# Tuning a minibinder against a scallop enzyme

We start with a 64-residue minibinder that rests two helices, and the long loop between them, against phospholipid-metabolizing enzyme A-C1 from Pectinidae, the scallop family.

Starting design: SYQEMKEYNIIRLISLGMSPIAARVTVQFYMPDPGETFDDDGDPDFNMTPQDFIDDVAEELAKQ

Target: MKGFFRKIKGSLECFSASSTDLSKSLSCVESIRSQRARIERSLRKRKRGDMIKMIRKGFLHYAIYIGRDKIVDLVADNGGEVSSRNLYETVGDSECAIDNYLDEQRSPYSKRRVVQRALLSIADQHIYSLGTYNCEHFATWCRYGYKCCHQPCEVAAMFGAISESSLSSS

Co-folded model of the target and the binder:
């Protein structure tokens, strides 16, 4: 077991915090390890420049994998901002996959160019719109130079019973 | 030094028009701290020196 515990640094800090929290710290380590193992199984073959699909409640979220367990994505927060985020924190409990779905129809940029386009976009502000400019449009623009969204984003936003029903009027 | 080169690269990218946050993320990504591992998938697109990658970004900024 020593190899697993050594690789989960944050959980080792939990172990050193208090002996009364030991069983809770071990449960935390098991949960983090289980989530990481699931994500690794889904994304084991990820390469820099890949589009990562995350299945959220009511819509698909897309990001560009840039390496070192980091992604770049466009989110609705703060009116629509591009940022670099940790892969595992971003995926969370969502199902995920590598999904370069336009590779057969479009010539992608080189992997280096895809990553460069993503990095150059950090801190950019966009008017976020599920129908006209969302995370999928940003990811496809990075990889292919085309803004594309194959999910029914307008329909998902209108029928987004979990995330959109209380907020969506635009 | 390595840290001095990182700071130089950040300032250079900002001077070429890159947002300060993007410049810091870009330089930290290509020039990780000592002891950090870099993904090595054997891809020839990424078989370049850290400075070469940053020079590529600078060239792209200069075109804008």

The binder's helix 2 lies over hydrophobic target residues, including I66, V115, L119 and I122. Its acidic loop meets the target's R48, R68 and K111, while helix 3 faces R112, R113, Q116 and L120.

Every structure and binding effect here is a model's prediction, and none is an experimental finding. Each trial mutates the template, meaning the best binder so far.

## 1. Positions 22 and 60

We begin with A to T at position 22 and E to R at position 60. A22 touches target I122, while E60 forms a salt bridge with target R113 and rests against Q116 and L120.

The pair scores far below the template, and the model cannot place it reliably. Repulsion from R113 or crowding near I122 could be responsible.

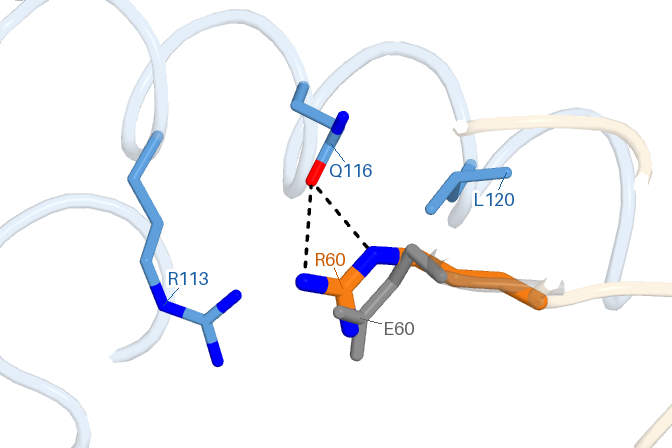
E to R at position 60, with the old side chain gray, the new one orange, and target R113, Q116 and L120 blue. Dashes in these pictures mark polar contacts in a single prediction; the text goes by what most predictions agree on, which may be fewer bonds.

## 2. Tryptophan at position 22

Next is A to W at position 22 alone, replacing the methyl group beside target I122 with a double ring.

This is expected to be a much weaker binder. No dependable complex emerges, perhaps because the ring has no room.

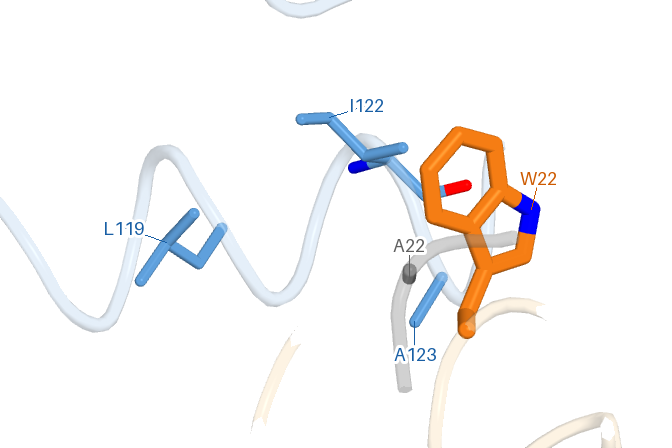
A to W at position 22, with target L119, I122 and A123.

## 3. Phenylalanine at position 22

A to F at position 22 puts a single ring where alanine meets target I122.

The predicted loss is again large, and the placement uncertain. Even one ring may hold helix 2 away from the surface.

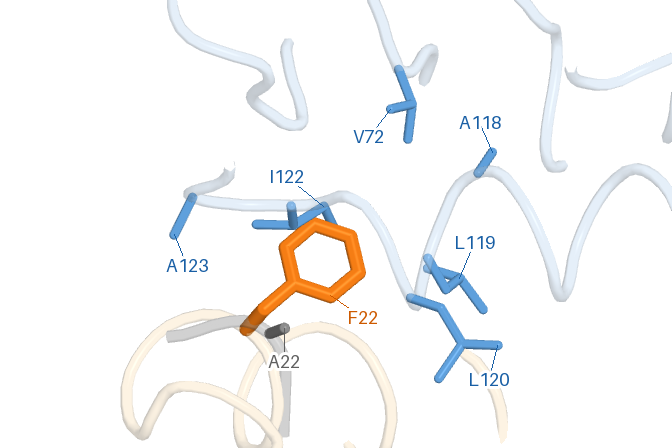
A to F at position 22, overlaid on the template's pose, with target residues including L119, I122 and A123.

## 4. Positions 30 and 37

Now we combine Y to S at position 30 with T to W at position 37. Y30 leans on target L119, and T37 only grazes target R68.

By the model, this variant is far less likely to bind, and it has no clear docking position. Serine may give up useful hydrophobic contact, or tryptophan may disturb the loop.

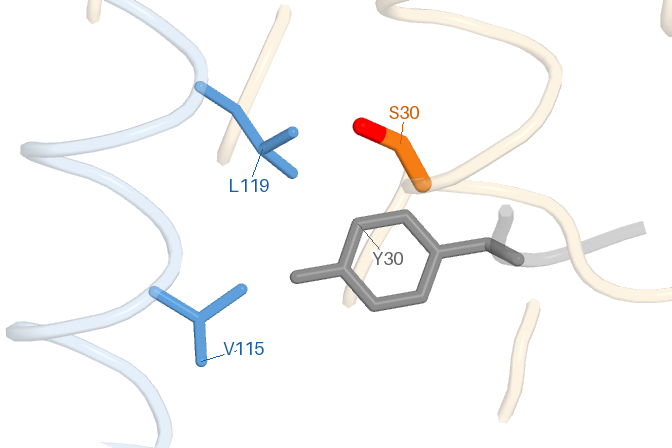
Y to S at position 30, with target V115 and L119.

## 5. Leucine at position 22

A to L at position 22 offers a flexible aliphatic side chain to alanine's partner, target I122.

It scores far below the template, without a trustworthy complex. Three larger hydrophobic residues now fare alike, which suggests that space here is tight.

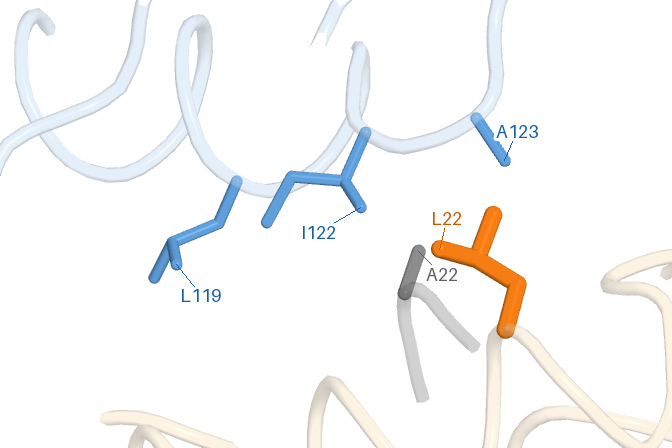
A to L at position 22, overlaid on the template's pose, with target L119, I122 and A123.

## 6. Positions 38 and 45

In the loop, we take F to Y at position 38 and D to E at position 45. F38 lies against target R48 and R68, and D45 hydrogen-bonds to the backbone of target K111.

The result is a predicted gain, and this becomes the template. Y38 keeps only the R68 contact. E45 touches target S110 and K111 and hydrogen-bonds to the backbone of K111 and R112. Its extra reach may help, though this trial cannot divide the credit.

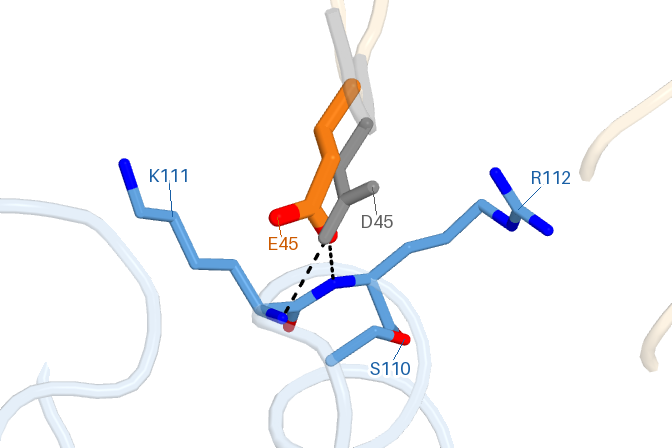
D to E at position 45, with target S110, K111 and R112.

## 7. Tyrosine at position 45

E to Y at position 45 exchanges the acid lying along target S110, K111 and R112 for an aromatic ring.

The model expects a much weaker binder. Y45 merely brushes target R48, although binder Y30 picks up target V115. Tyrosine probably cannot replace a carboxylate beside this positively charged stretch.

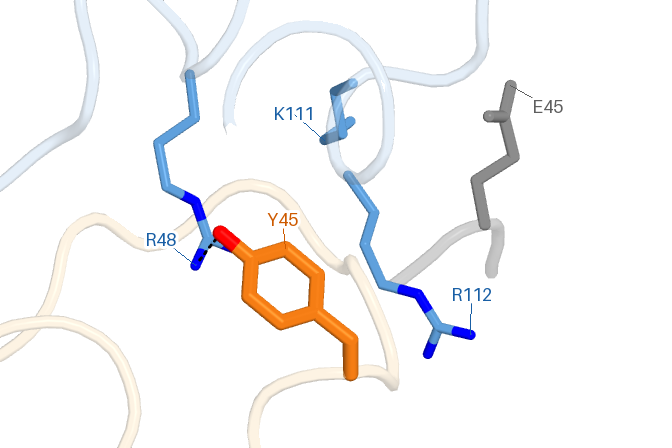
E to Y at position 45, with the template overlaid on the new pose beside target R48, K111 and R112.

## 8. Positions 28 and 45

Here Q to F at position 28 accompanies E to M at position 45. Q28 now hardly reaches target R68, whereas E45 bonds to the target backbone at K111 and R112.

We see a large predicted loss and no reliable arrangement. Methionine lacks the carboxylate that accepts those hydrogen bonds, a plausible cause, but the new ring could contribute too.

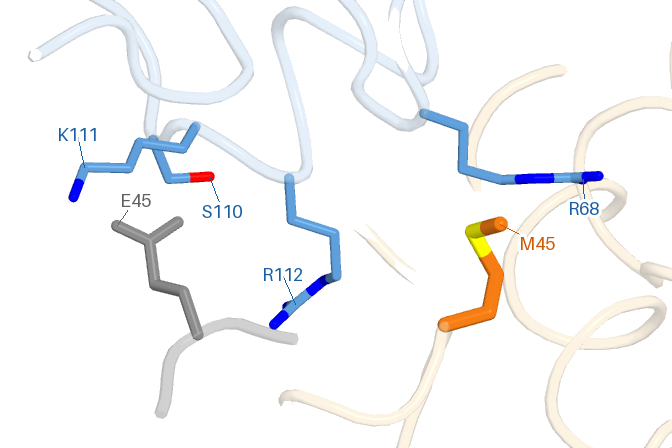
E to M at position 45, overlaid on the template's pose, with target R68, S110, K111 and R112.

## 9. Glycine at position 43

D to G at position 43 removes a side chain that forms a salt bridge with target K111.

The variant scores below the template. G43 makes no lasting contact, and binder E45 loses its packing on target S110 and K111 and its bond to the K111 backbone. The aspartate may both supply charge and steady the loop.

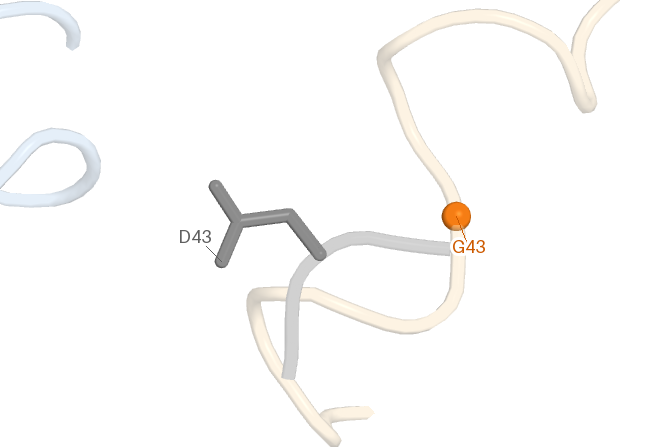
D to G at position 43, with the template overlaid on the new pose and no target residue near enough to draw.

## 10. Positions 29 and 30

Consider F to K at position 29 with Y to K at position 30. Both rings touch target L119. F29 also covers target I66, G67 and R68, with a backbone hydrogen bond to R68.

Binding is much less likely, by the model, which finds no convincing fit. Two positive charges probably suit neither this hydrophobic patch nor the arginines around it.

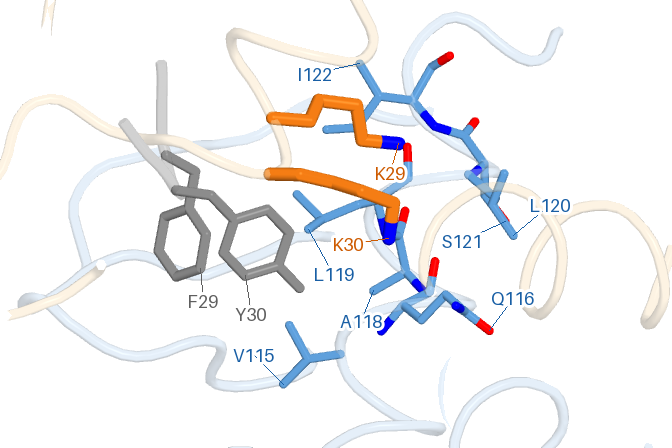
F to K at position 29 and Y to K at position 30, overlaid on the template's pose, with target residues including V115, L119 and I122.

## 11. Positions 36 and 57

The next pair is E to I at position 36 and V to A at position 57. E36 makes a salt bridge with target R68, and V57 lightly touches target Q116 and L120.

This brings a large predicted loss, with the complex unresolved. The missing charge may matter, or the smaller alanine may loosen packing around helix 3.

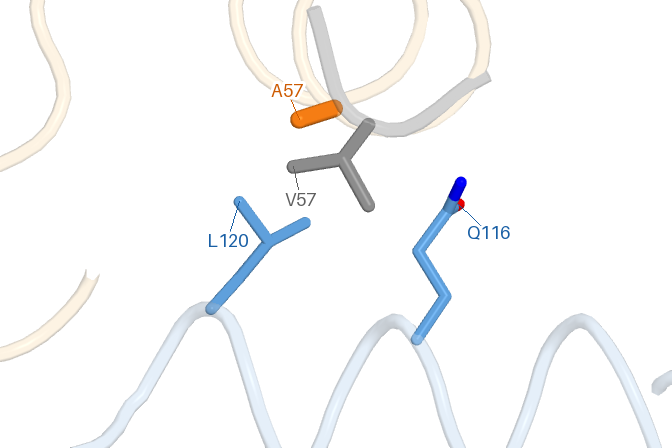
V to A at position 57, overlaid on the template's pose, with target Q116 and L120.

## 12. Positions 32 and 45

P to A at position 32 comes with E to D at position 45. P32 rests on target R68, and E45 spans target S110 to R112.

This is expected to be a weaker binder. A32 scarcely reaches R68, while D45 touches K111 and forms a salt bridge with it but lacks the backbone bonds. Either the shorter acid or the loss of proline's rigidity could be the cost.

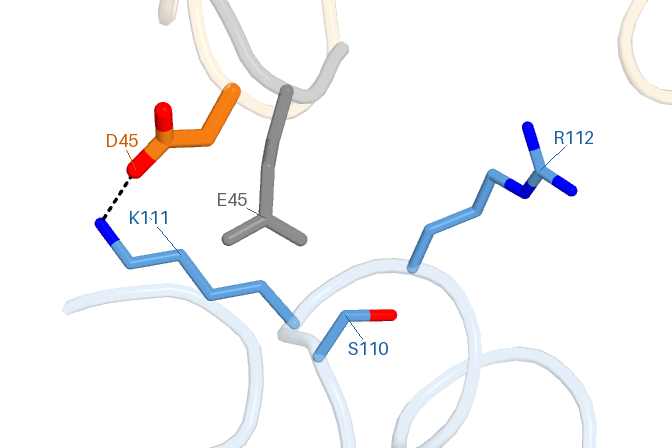
E to D at position 45, with target S110, K111 and R112.

## 13. Leucine at position 29

F to L at position 29 replaces the ring that contacts target I66, G67, R68 and L119.

The model finds this variant more likely to bind, so it becomes the template. L29 still covers I66, G67 and R68, without the L119 contact or the backbone bond to R68. Binder M18, I21 and V25 gain contacts with target L119, I122 and S84, respectively, while binder E45 gives up target S110 and its backbone bonds. The smaller side chain may let helix 2 settle more closely.

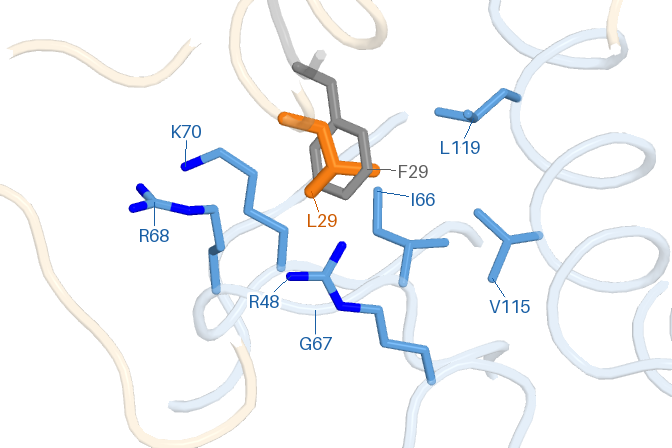
F to L at position 29, with target residues including I66, G67, R68 and L119.

## 14. Glutamate at position 40

D to E at position 40 adds one methylene group. In the template, D40 forms a salt bridge with target R48, sits against Y65 and G67, and hydrogen-bonds to Y65 and the R68 backbone.

The variant scores far lower and cannot be docked with confidence. Since the charge is unchanged, that network probably depends on aspartate's exact length.

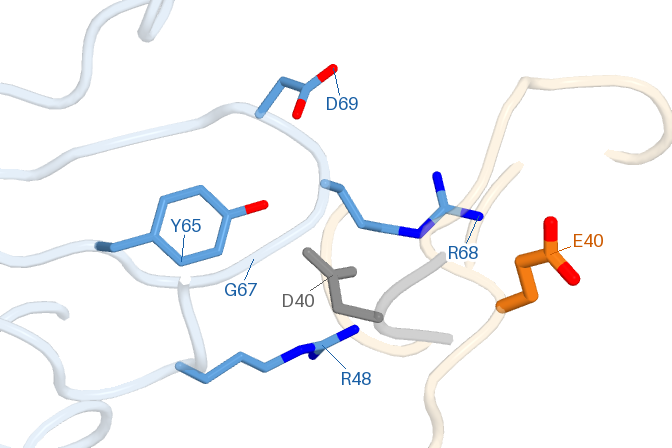
D to E at position 40, overlaid on the template's pose, with target R48, Y65, G67, R68 and D69.

## 15. Glutamate at position 56

On helix 3, D to E at position 56 lengthens an acid that pairs with target R112 and touches Q116.

The predicted loss is large. E56 keeps the salt bridge but leans on R112 instead of Q116. The loop gains some contacts and loses others, including binder D40's hydrogen bond to target Y65. The longer acid may shift the binder, though the contacts do not explain so large a drop.

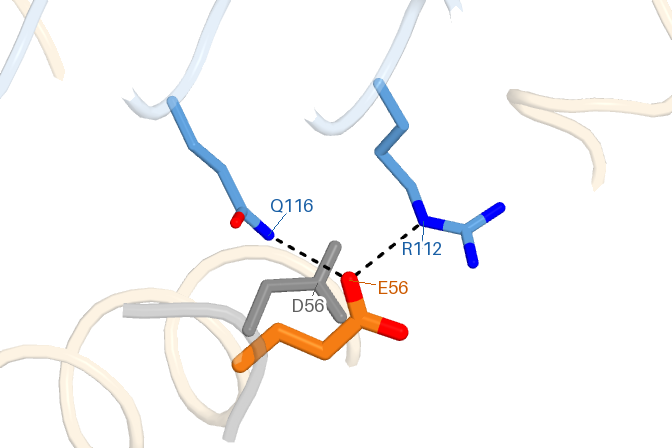
D to E at position 56, with target R112 and Q116.

## 16. Aspartate at position 45

E to D at position 45 now comes alone. In this template, E45 forms a salt bridge with target K111 and rests against R112.

The variant scores below the template. D45 pairs with K111 and packs against it, but leaves R112. Binder M18 loses target L119, binder D40 its packing on target Y65, and binder D41 its salt bridge with target R48. Glutamate's reach seems to let the loop meet K111 while preserving contacts elsewhere.

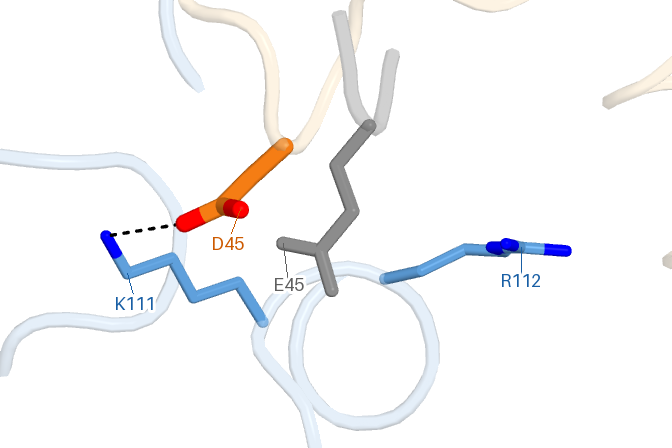
E to D at position 45, with target K111 and R112.

## What the target wants

The best design comes from trial 13. It carries F to L at position 29, F to Y at position 38 and D to E at position 45, and it scores far above the start, with a confidently predicted interface.

Final design: SYQEMKEYNIIRLISLGMSPIAARVTVQLYMPDPGETYDDDGDPEFNMTPQDFIDDVAEELAKQ

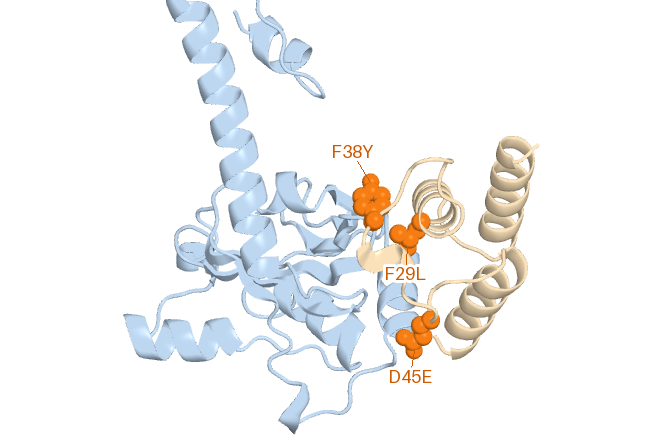
The final complex, with the target pale blue, the binder pale orange, and side chains that differ from the start as orange spheres.

Along the target's hydrophobic surface, the predictions favor compact nonpolar side chains. Binder position 22 does best as alanine against target I122, and bulk there is to be avoided. At position 29, leucine outscores phenylalanine against target I66, G67 and R68. Binder M18, V25, F46 and L61 add packing, though they remain untested.

Facing the target's basic residues, the predictions favor acids of particular lengths: binder D40 at target R48 and Y65, D43 and E45 at target K111, and D56 at target R112. Binder Y30, P32, E36, Y38, V57 and E60 are reasonable to keep, but they change only in paired mutations, so their own roles are uncertain.

The model disfavors variants that add positive charge to this interface or strip acids from the loop. Even with the charge preserved, length matters: one extra methylene is a predicted gain at position 45 and a large predicted loss at positions 40 and 56.